# Fitting a nanobody to a hydrophobic helical face with a charged rim

The site on this plasmid-related protein from Pseudomonadota posed a mixed chemical problem. Its helices exposed aliphatic and aromatic side chains, bordered by arginines, aspartates and a polar tail. A binder had to cover the oily surface while leaving the polar groups either water or a suitable partner.

Target sequence: MSATLTTLKERYSVLLTLAQLAEVLNRSPDGLRISLSSSQSDWADQINSTKVKIGRRVYFRTEGIARLIDEAFSAHDS

Starting nanobody: QVQLVESGGGVVQPGRSLRLSCAASGFTGLLNVMGWYRQAPGKQRELVASILIVGGRTNYADSVKGRFTISRDNSKNTMYLQMNSLKPEDTAVYYCARGQLPLGRGYVEYDYWGQGTQVTVSS

Computed backbone of the complex, before any changes:
């Protein structure tokens, strides 16, 4: 388990609400919602692939978000 | 509100060690990246090491791998660069920097920089 995942699970548990994901990404919840619904970027598609519905609520799997963060940091080279 | 305060530079002999500190305050968000850059006279500024604040993942330039260690104190907003086995080619002004991991493709754009601290390695 990556240190990113450990940190996020300790703070948010195993699922993120949209508001919690917006906090992680330093975005407004409304701005994030618009970006995820209207974006054609690989990043938005990857975030949307972590969605899970429980009842009427939509969440994002914390382990999926942590993996995307770690991958983005690893792609940052020089 | 955002402040980067550097310390620890100096003049040392080859083979010795130095530890640089960067006290950082006023940052919000979990995707902060902190980094150390250096610039020698007549050369381009280059990345030395970086750390993703959430989780502490690190990255290093090939020229410093195995000799330098970036870390942070979990109880403080302080980043360190431990520089061991220093060589004359490590002589440069070292800058602490902060940015955010971008959404999507791209590289970290560092938008806050410290004043720089001189490190001189000479016999």
């Amino acid at each position: 388990m990556s240190a990113t995942l450990t940190t996020l699970k300790e703070r948010y548990s195993v699922l993120l609400t949209l508001a919690q994901l917006a906090e992680v990404l330093n975005r407004s919840p409304d701005g994030l919602r618009i970006s995820l619904s209207s974006s054609q970027s690989d990043w938005a598609d990857q975030i949307n692939s972590t969605k899970v519905k429980i009842g009427r609520r939509v969440y994002f799997r914390t382990e999926g978000i942590a993996r995307l963060i770690d991958e983005a940091f690893s792609a940052h080279d020089s | 509100q955002v402040q980067l305060v550097e310390s620890g530079g100096g003049v040392v002999q080859p083979g010795r060690s130095l530890r640089l500190s960067c006290a950082a305050s006023g940052f919000t968000g979990l995707l902060n990246v902190m980094g150390w850059y250096r610039q020698a006279p007549g050369k381009q500024r280059e990345l030395v090491a970086s750390i993703l604040i959430v989780g502490g993942r690190t990255n290093y330039a090939d020229s410093v791998k195995g000799r330098f260690t970036i870390s942070r104190d979990n109880s403080k907003n302080t980043m360190y660069l431990q520089m061991n086995s220093l060589k004359p080619e490590d002589t440069a002004v070292y800058y602490c920097a902060r940015g955010q991991l971008p959404l999507g493709r791209g590289y970290v754009e560092y938008d806050y920089w410290g004043q720089g601290t001189q490190v001189t390695v000479s016999s």

Every structure and binding effect described here was predicted by computer, not measured. Residues were numbered sequentially along each chain, not by an antibody scheme.

At the start, the binder's Val33 in CDR1, Leu52, Arg57 and Asn59 in CDR2, and Leu101 in CDR3 surrounded target Phe73. Each design was built on and compared with the template, meaning the best design up to that point.

## CDR2 and CDR3 across the helices

Isoleucine in place of Val54, with glutamate in place of Gly104, was predicted to boost binding. Ile54 kept valine's contacts with target Thr7 and Leu8 but left Thr4. Where glycine had only grazed target Trp43, Glu104 lay against it and formed a salt bridge with target Arg27, a plausible source of the gain. Binder Gln100 also gained a hydrogen bond to target Asn26. This design became the template.

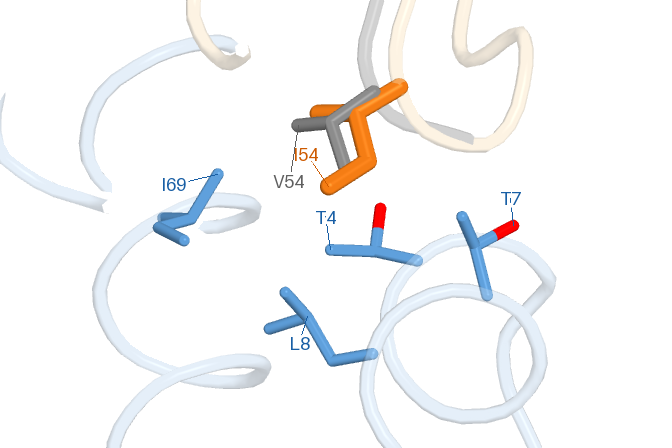
Isoleucine in place of Val54 near target Thr4, Thr7 and Leu8, with the old side chain gray, the new one orange and target residues blue. Throughout, dashed lines are the polar contacts of just the one model drawn; the text goes by what most predictions agree on, which may be fewer bonds.

With threonine in place of Arg57 and tyrosines in place of Leu101 and Val108, the modelled interaction got weaker. Thr57 lost the salt bridge to target Asp70, and Tyr101 kept target Ala72 but lost Ile69 and Phe73. Tyr108 added contact with target Phe73 and a backbone hydrogen bond to His76, apparently too little to compensate.

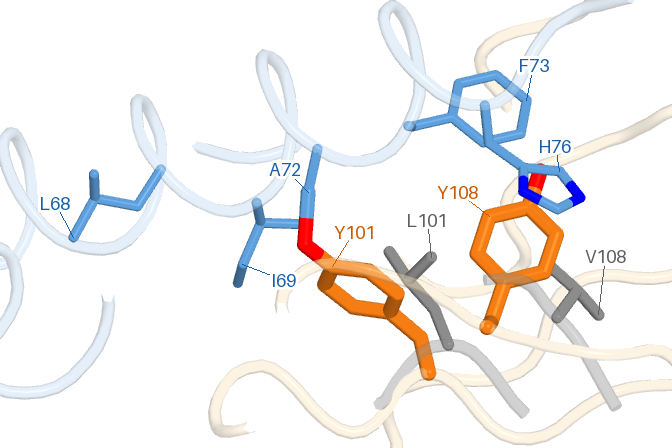
Tyrosines in place of Leu101 and Val108, near target Ile69, Ala72, Phe73 and His76.

Tyrosine in place of Leu52, with glycines in place of Glu104 and Glu109, was expected to hurt badly. The complex could not be modelled reliably, so the new contacts were unknown. A larger ring may have crowded target Phe73, and Gly104 had no charge to offer target Arg27.

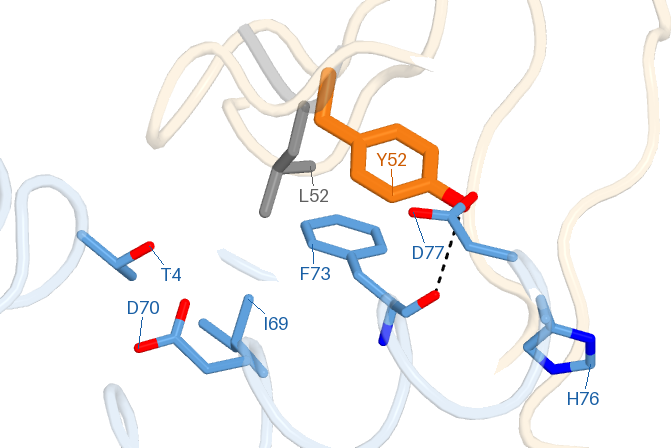
Tyrosine in place of Leu52, near target Ile69, Asp70 and Phe73.

Tryptophan in place of Leu52, methionine in place of Leu103 and threonine in place of Val108 were predicted to diminish binding sharply. The old side chains had met target Phe73, the Leu25 and Ile69 pair, and His76, respectively. No trustworthy arrangement emerged to show which disturbance mattered.

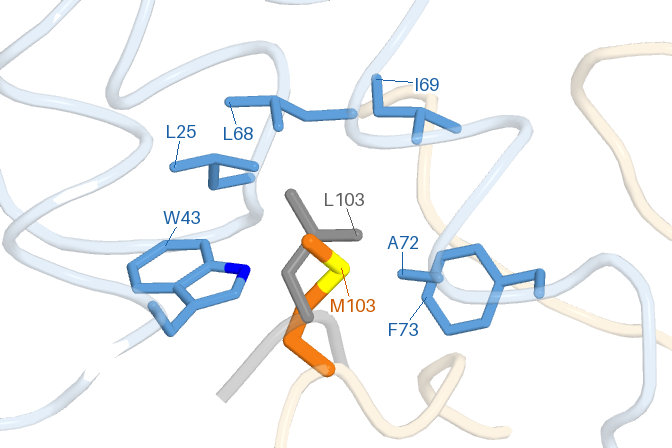
Methionine in place of Leu103, near target Leu25, Trp43 and Ile69.

## The target's C-terminal helix and tail

Given leucine in place of Val33 and threonine in place of Ser50, the modelled interface deteriorated. The contacts did not explain why: Leu33 still met target Phe73, Thr50 hydrogen-bonded to target His76, and more hydrogen bonds appeared elsewhere. Such bonds need not pay, since they replace bonds to water.

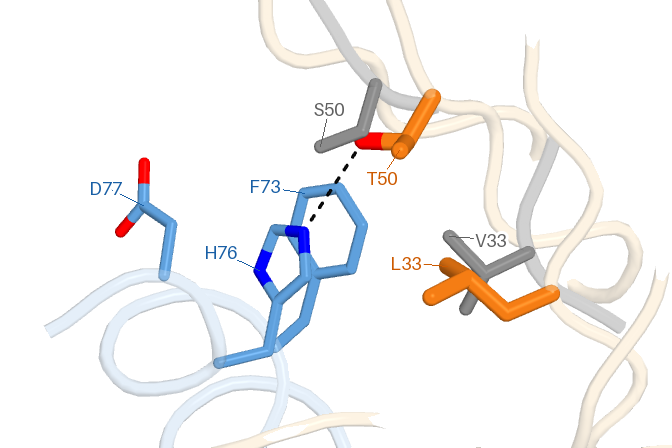
Threonine in place of Ser50 and leucine in place of Val33, near target Phe73, His76 and Asp77.

Lysine in place of Asn59, isoleucines in place of Pro102 and Leu103, and threonine in place of Tyr107 were expected to help. Asn59 had hydrogen-bonded to target Phe73 and His76. The longer lysine reached target Ser78 and the backbone of Ser74 and His76, and its charge probably suited the acidic tail. Ile103 added target Ala72 to leucine's contacts, while positions 102 and 107 stayed largely clear of the target. Binder Gly106 gained a backbone hydrogen bond with target His76, and binder Gln100 lost its bond. All four swaps entered the template.

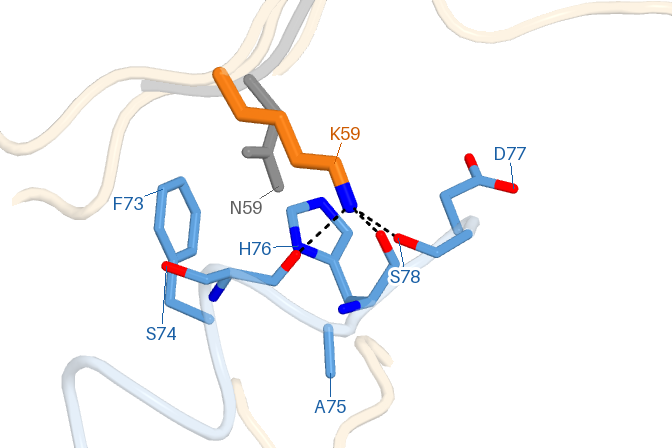
Lysine in place of Asn59, beside target Phe73 through Ser78.

## The hydrophobic patch under CDR3

Leucine in place of Val33, with arginines in place of Ile103 and Gly106, made the modelled interaction far weaker. Ile103 had covered target Leu25, Ile69 and Ala72, whereas Arg103 merely brushed target Trp43, probably because burying a charge there was costly. Arg106 lost the backbone bond to target His76, although Leu33 now reached that residue.

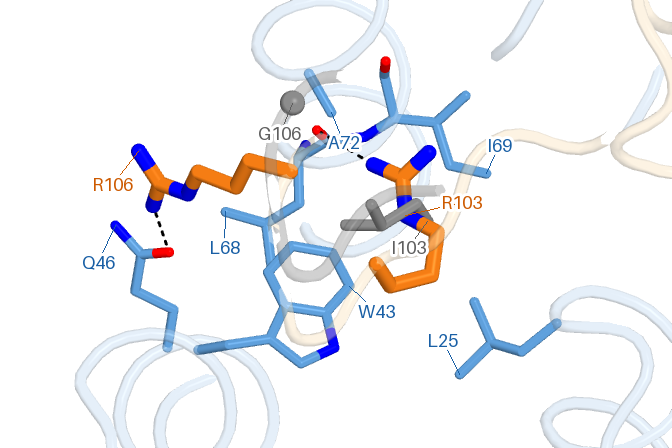
Arginines in place of Ile103 and Gly106, near target Leu25, Trp43, Gln46 and Ile69.

A design with tryptophan in place of Val33, tyrosine in place of Leu101 and valine in place of Ile103 was expected to hurt binding severely. Its placement was too uncertain to assign contacts. Val33 and Leu101 had both touched target Phe73, where there may have been no room for bulky rings.

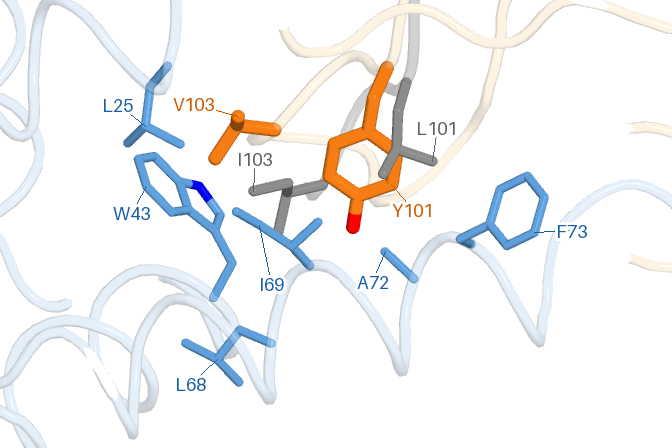
Valine in place of Ile103 and tyrosine in place of Leu101, overlaid on the template's pose near target Leu25, Ile69 and Phe73.

## Around the target's aspartates

Glutamate in place of Gly55, glycine in place of Arg57, isoleucine in place of Lys59 and leucine in place of Glu104 were predicted to diminish binding greatly. The salt bridges to target Asp70 and Arg27 vanished, and Ile59 lay along the tail without lysine's hydrogen bonds. Glu55 met target Ala3, but binder Ile103 came away from target Leu25 and Ile69.

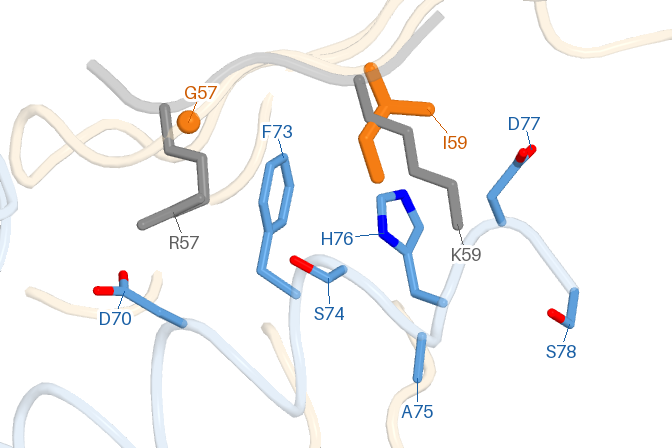
Isoleucine in place of Lys59 and glycine in place of Arg57, near target Asp70, Phe73 and His76.

With aspartate in place of Lys59, valine in place of Leu101 and proline in place of Thr107, the modelled interface deteriorated sharply. Asp59 exchanged the tail hydrogen bonds for likely repulsion from target Asp77. The shorter Val101 missed target Ile69, and binder Arg57 lost its salt bridge. These losses evidently outweighed Pro107's contact with target His76.

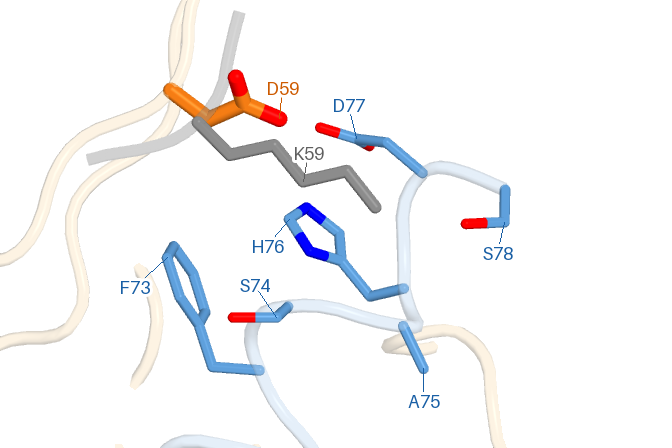
Aspartate in place of Lys59, near target His76, Asp77 and Ser78.

Phenylalanine in place of Leu30, aspartate in place of Gly55, valine in place of Ile103 and arginine in place of Tyr110 were expected to hurt. In CDR1, Phe30 traded target Glu23 for Leu8 and Arg11. Asp55 hydrogen-bonded to target Thr4 but approached the like charge of Asp70. Val103 exchanged target Ile69 for Leu68, and binder Lys59 lost its bond to target Ser78, leaving several possible causes.

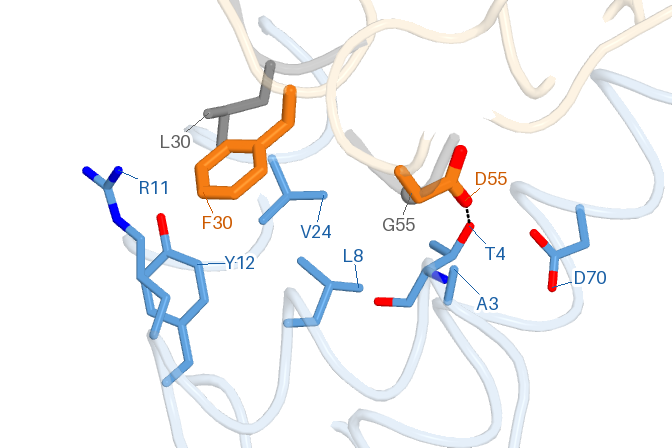
Phenylalanine in place of Leu30 and aspartate in place of Gly55, near target Thr4, Tyr12 and Asp70.

Asparagine in place of Lys59 and phenylalanine in place of Thr107 weakened the modelled interaction. Position 107 only skimmed target His76 either way. Asn59 retained target Phe73 but none of lysine's hydrogen bonds to the tail, making it the likelier cause.

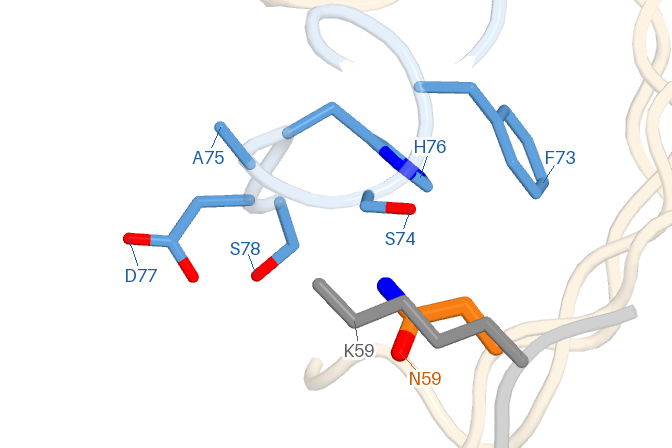
Asparagine in place of Lys59, beside target Phe73 through Ser78.

## CDR1 and CDR2 around target Ile69, Asp70 and Phe73

Phenylalanine in place of Leu31, methionine in place of Leu52 and isoleucines in place of Glu104 and Gly106 were predicted to diminish binding steeply. Nonpolar contact spread, with Phe31 adding target Val24 and Met52 adding target Ile69. However, the salt bridge to target Arg27 disappeared, as did the hydrogen bonds from binder positions 50 and 106 to target His76. Extra oily surface seemed a poor substitute.

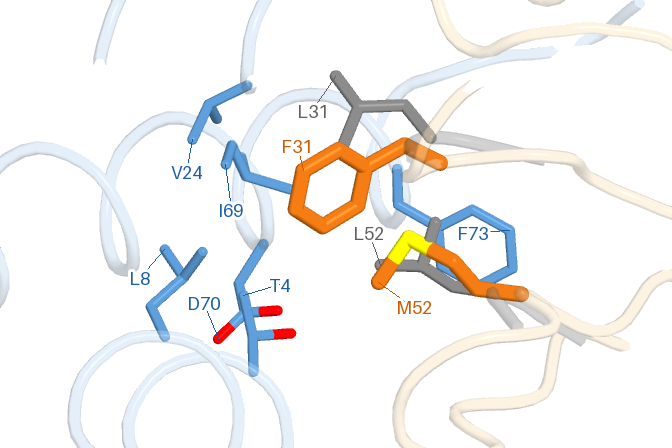
Methionine in place of Leu52 and phenylalanine in place of Leu31, near target Val24, Ile69 and Phe73.

With valine in place of Leu31, alanine in place of Ser50, valine in place of Ile51 and phenylalanine in place of Leu52, the modelled interaction got much weaker. Phe52 reached target Ile69 while binder positions 31 and 101 lost it, suggesting that the ring displaced its neighbors. Ala50 lacked the hydroxyl that had bonded to target His76.

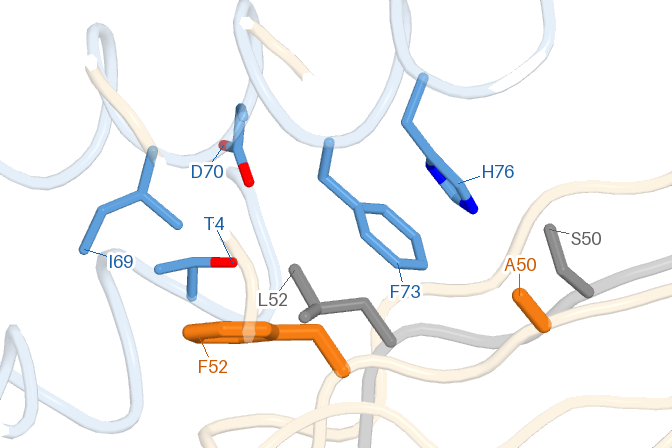
Phenylalanine in place of Leu52 and alanine in place of Ser50, near target Ile69, Phe73 and His76.

Given asparagine in place of Arg57, methionine in place of Thr58 and aspartate in place of Glu104, the modelled interface improved. Asn57 stayed against target Phe73 and replaced the salt bridge to Asp70 with a hydrogen bond. Met58, like threonine, hardly met the target. Asp104 kept target Trp43 but lost Arg27, and binder Gly106 lost its backbone bond. The contacts did not account for the gain, though shorter side chains at 57 and 104 may have cost less to immobilize. This design became the template.

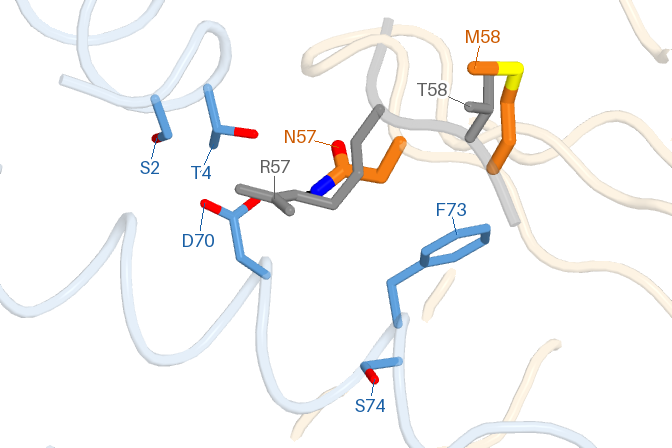
Asparagine in place of Arg57 and methionine in place of Thr58, near target Asp70 and Phe73.

Isoleucine in place of Leu52, proline in place of Ile54 and asparagine in place of Thr107 were expected to hurt greatly. Ile52 still met target Phe73, but Pro54 lost target Leu8 and the backbone hydrogen bond to Thr7, perhaps because proline constrained the loop. Binder Ile103 also left target Leu25 and Ile69.

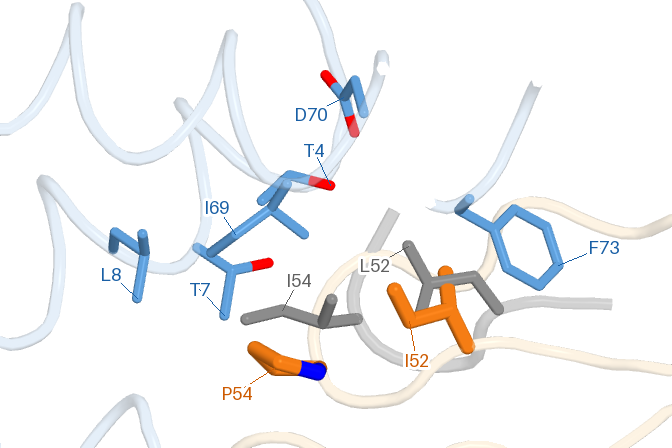
Proline in place of Ile54 and isoleucine in place of Leu52, near target Thr7, Leu8 and Phe73.

Arginine in place of Asn57 and asparagine in place of Lys59 made the modelled interaction far weaker. The salt bridge to target Asp70 returned, but the hydrogen bonds to target Ser74, His76 and Ser78 were lost. Holding the tail appeared to matter more than that ion pair.

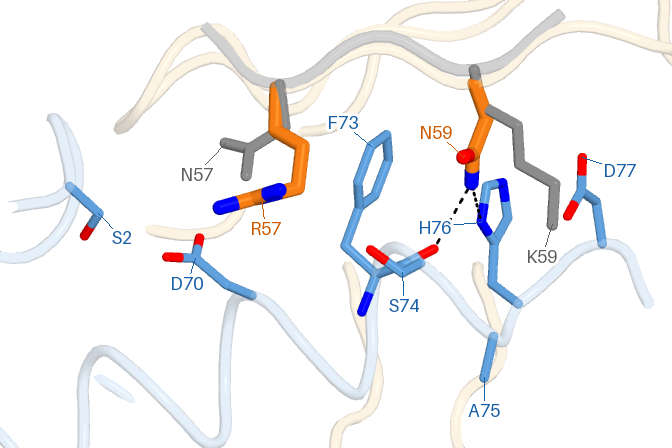
Asparagine in place of Lys59 and arginine in place of Asn57, near target Asp70, Ser74 and His76.

Histidine in place of Asn57, glutamate in place of Ile103 and arginine in place of Asp104 were predicted to diminish binding. His57 hydrogen-bonded to target Ser74 instead of Asp70. Glu103 bonded to target Trp43 but brought a charge among Leu25, Leu68 and Ile69, while Arg104 approached the positive target Arg27. Both placements were probably unfavorable.

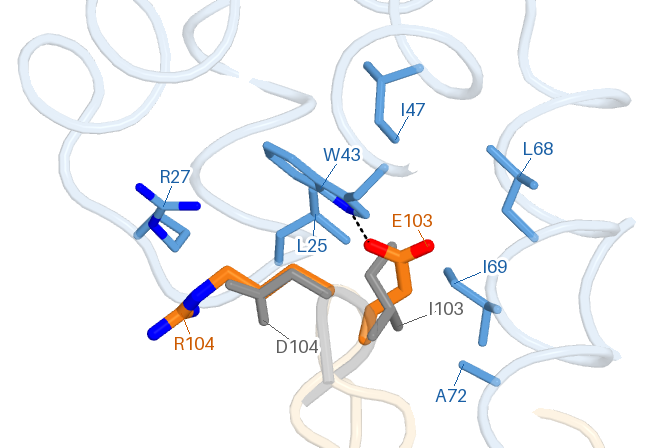
Glutamate in place of Ile103 and arginine in place of Asp104, near target Leu25, Arg27 and Trp43.

## The whole interface

The best design was the template that introduced Asn57, Met58 and Asp104, having inherited Ile54, Lys59, Ile102, Ile103 and Thr107. Together these swaps were predicted to boost binding greatly over the start.

Final nanobody: QVQLVESGGGVVQPGRSLRLSCAASGFTGLLNVMGWYRQAPGKQRELVASILIIGGNMKYADSVKGRFTISRDNSKNTMYLQMNSLKPEDTAVYYCARGQLIIDRGTVEYDYWGQGTQVTVSS

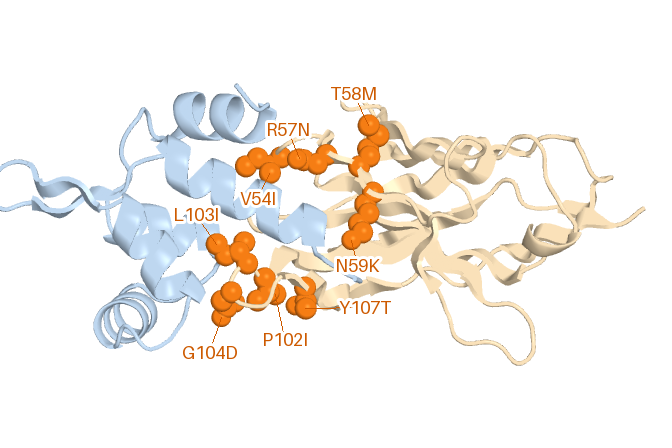
The final complex, with the target pale blue, the binder pale orange and side chains that differ from the start as orange spheres.

Because swaps always came in groups, preferences at single positions remained inferences. The predictions favored moderately sized aliphatic side chains over the hydrophobic face: binder Val33, Leu52 and Leu101 around target Phe73, binder Leu31 and Ile103 against target Ile69, and binder Ile54 against target Thr7 and Leu8.

At the rim, they favored a long, positive hydrogen-bond donor, binder Lys59, for the target's tail, with binder Ser50 bonding to target His76 and binder Asn57 to target Asp70. An acidic residue suited binder position 104 beside target Trp43, even without a salt bridge.

The predictions went against designs that enlarged binder positions 33 or 101, replaced Leu52 or Lys59, put a charge at 103 or proline at 54, or set like charges beside target Arg27, Asp70 or Asp77.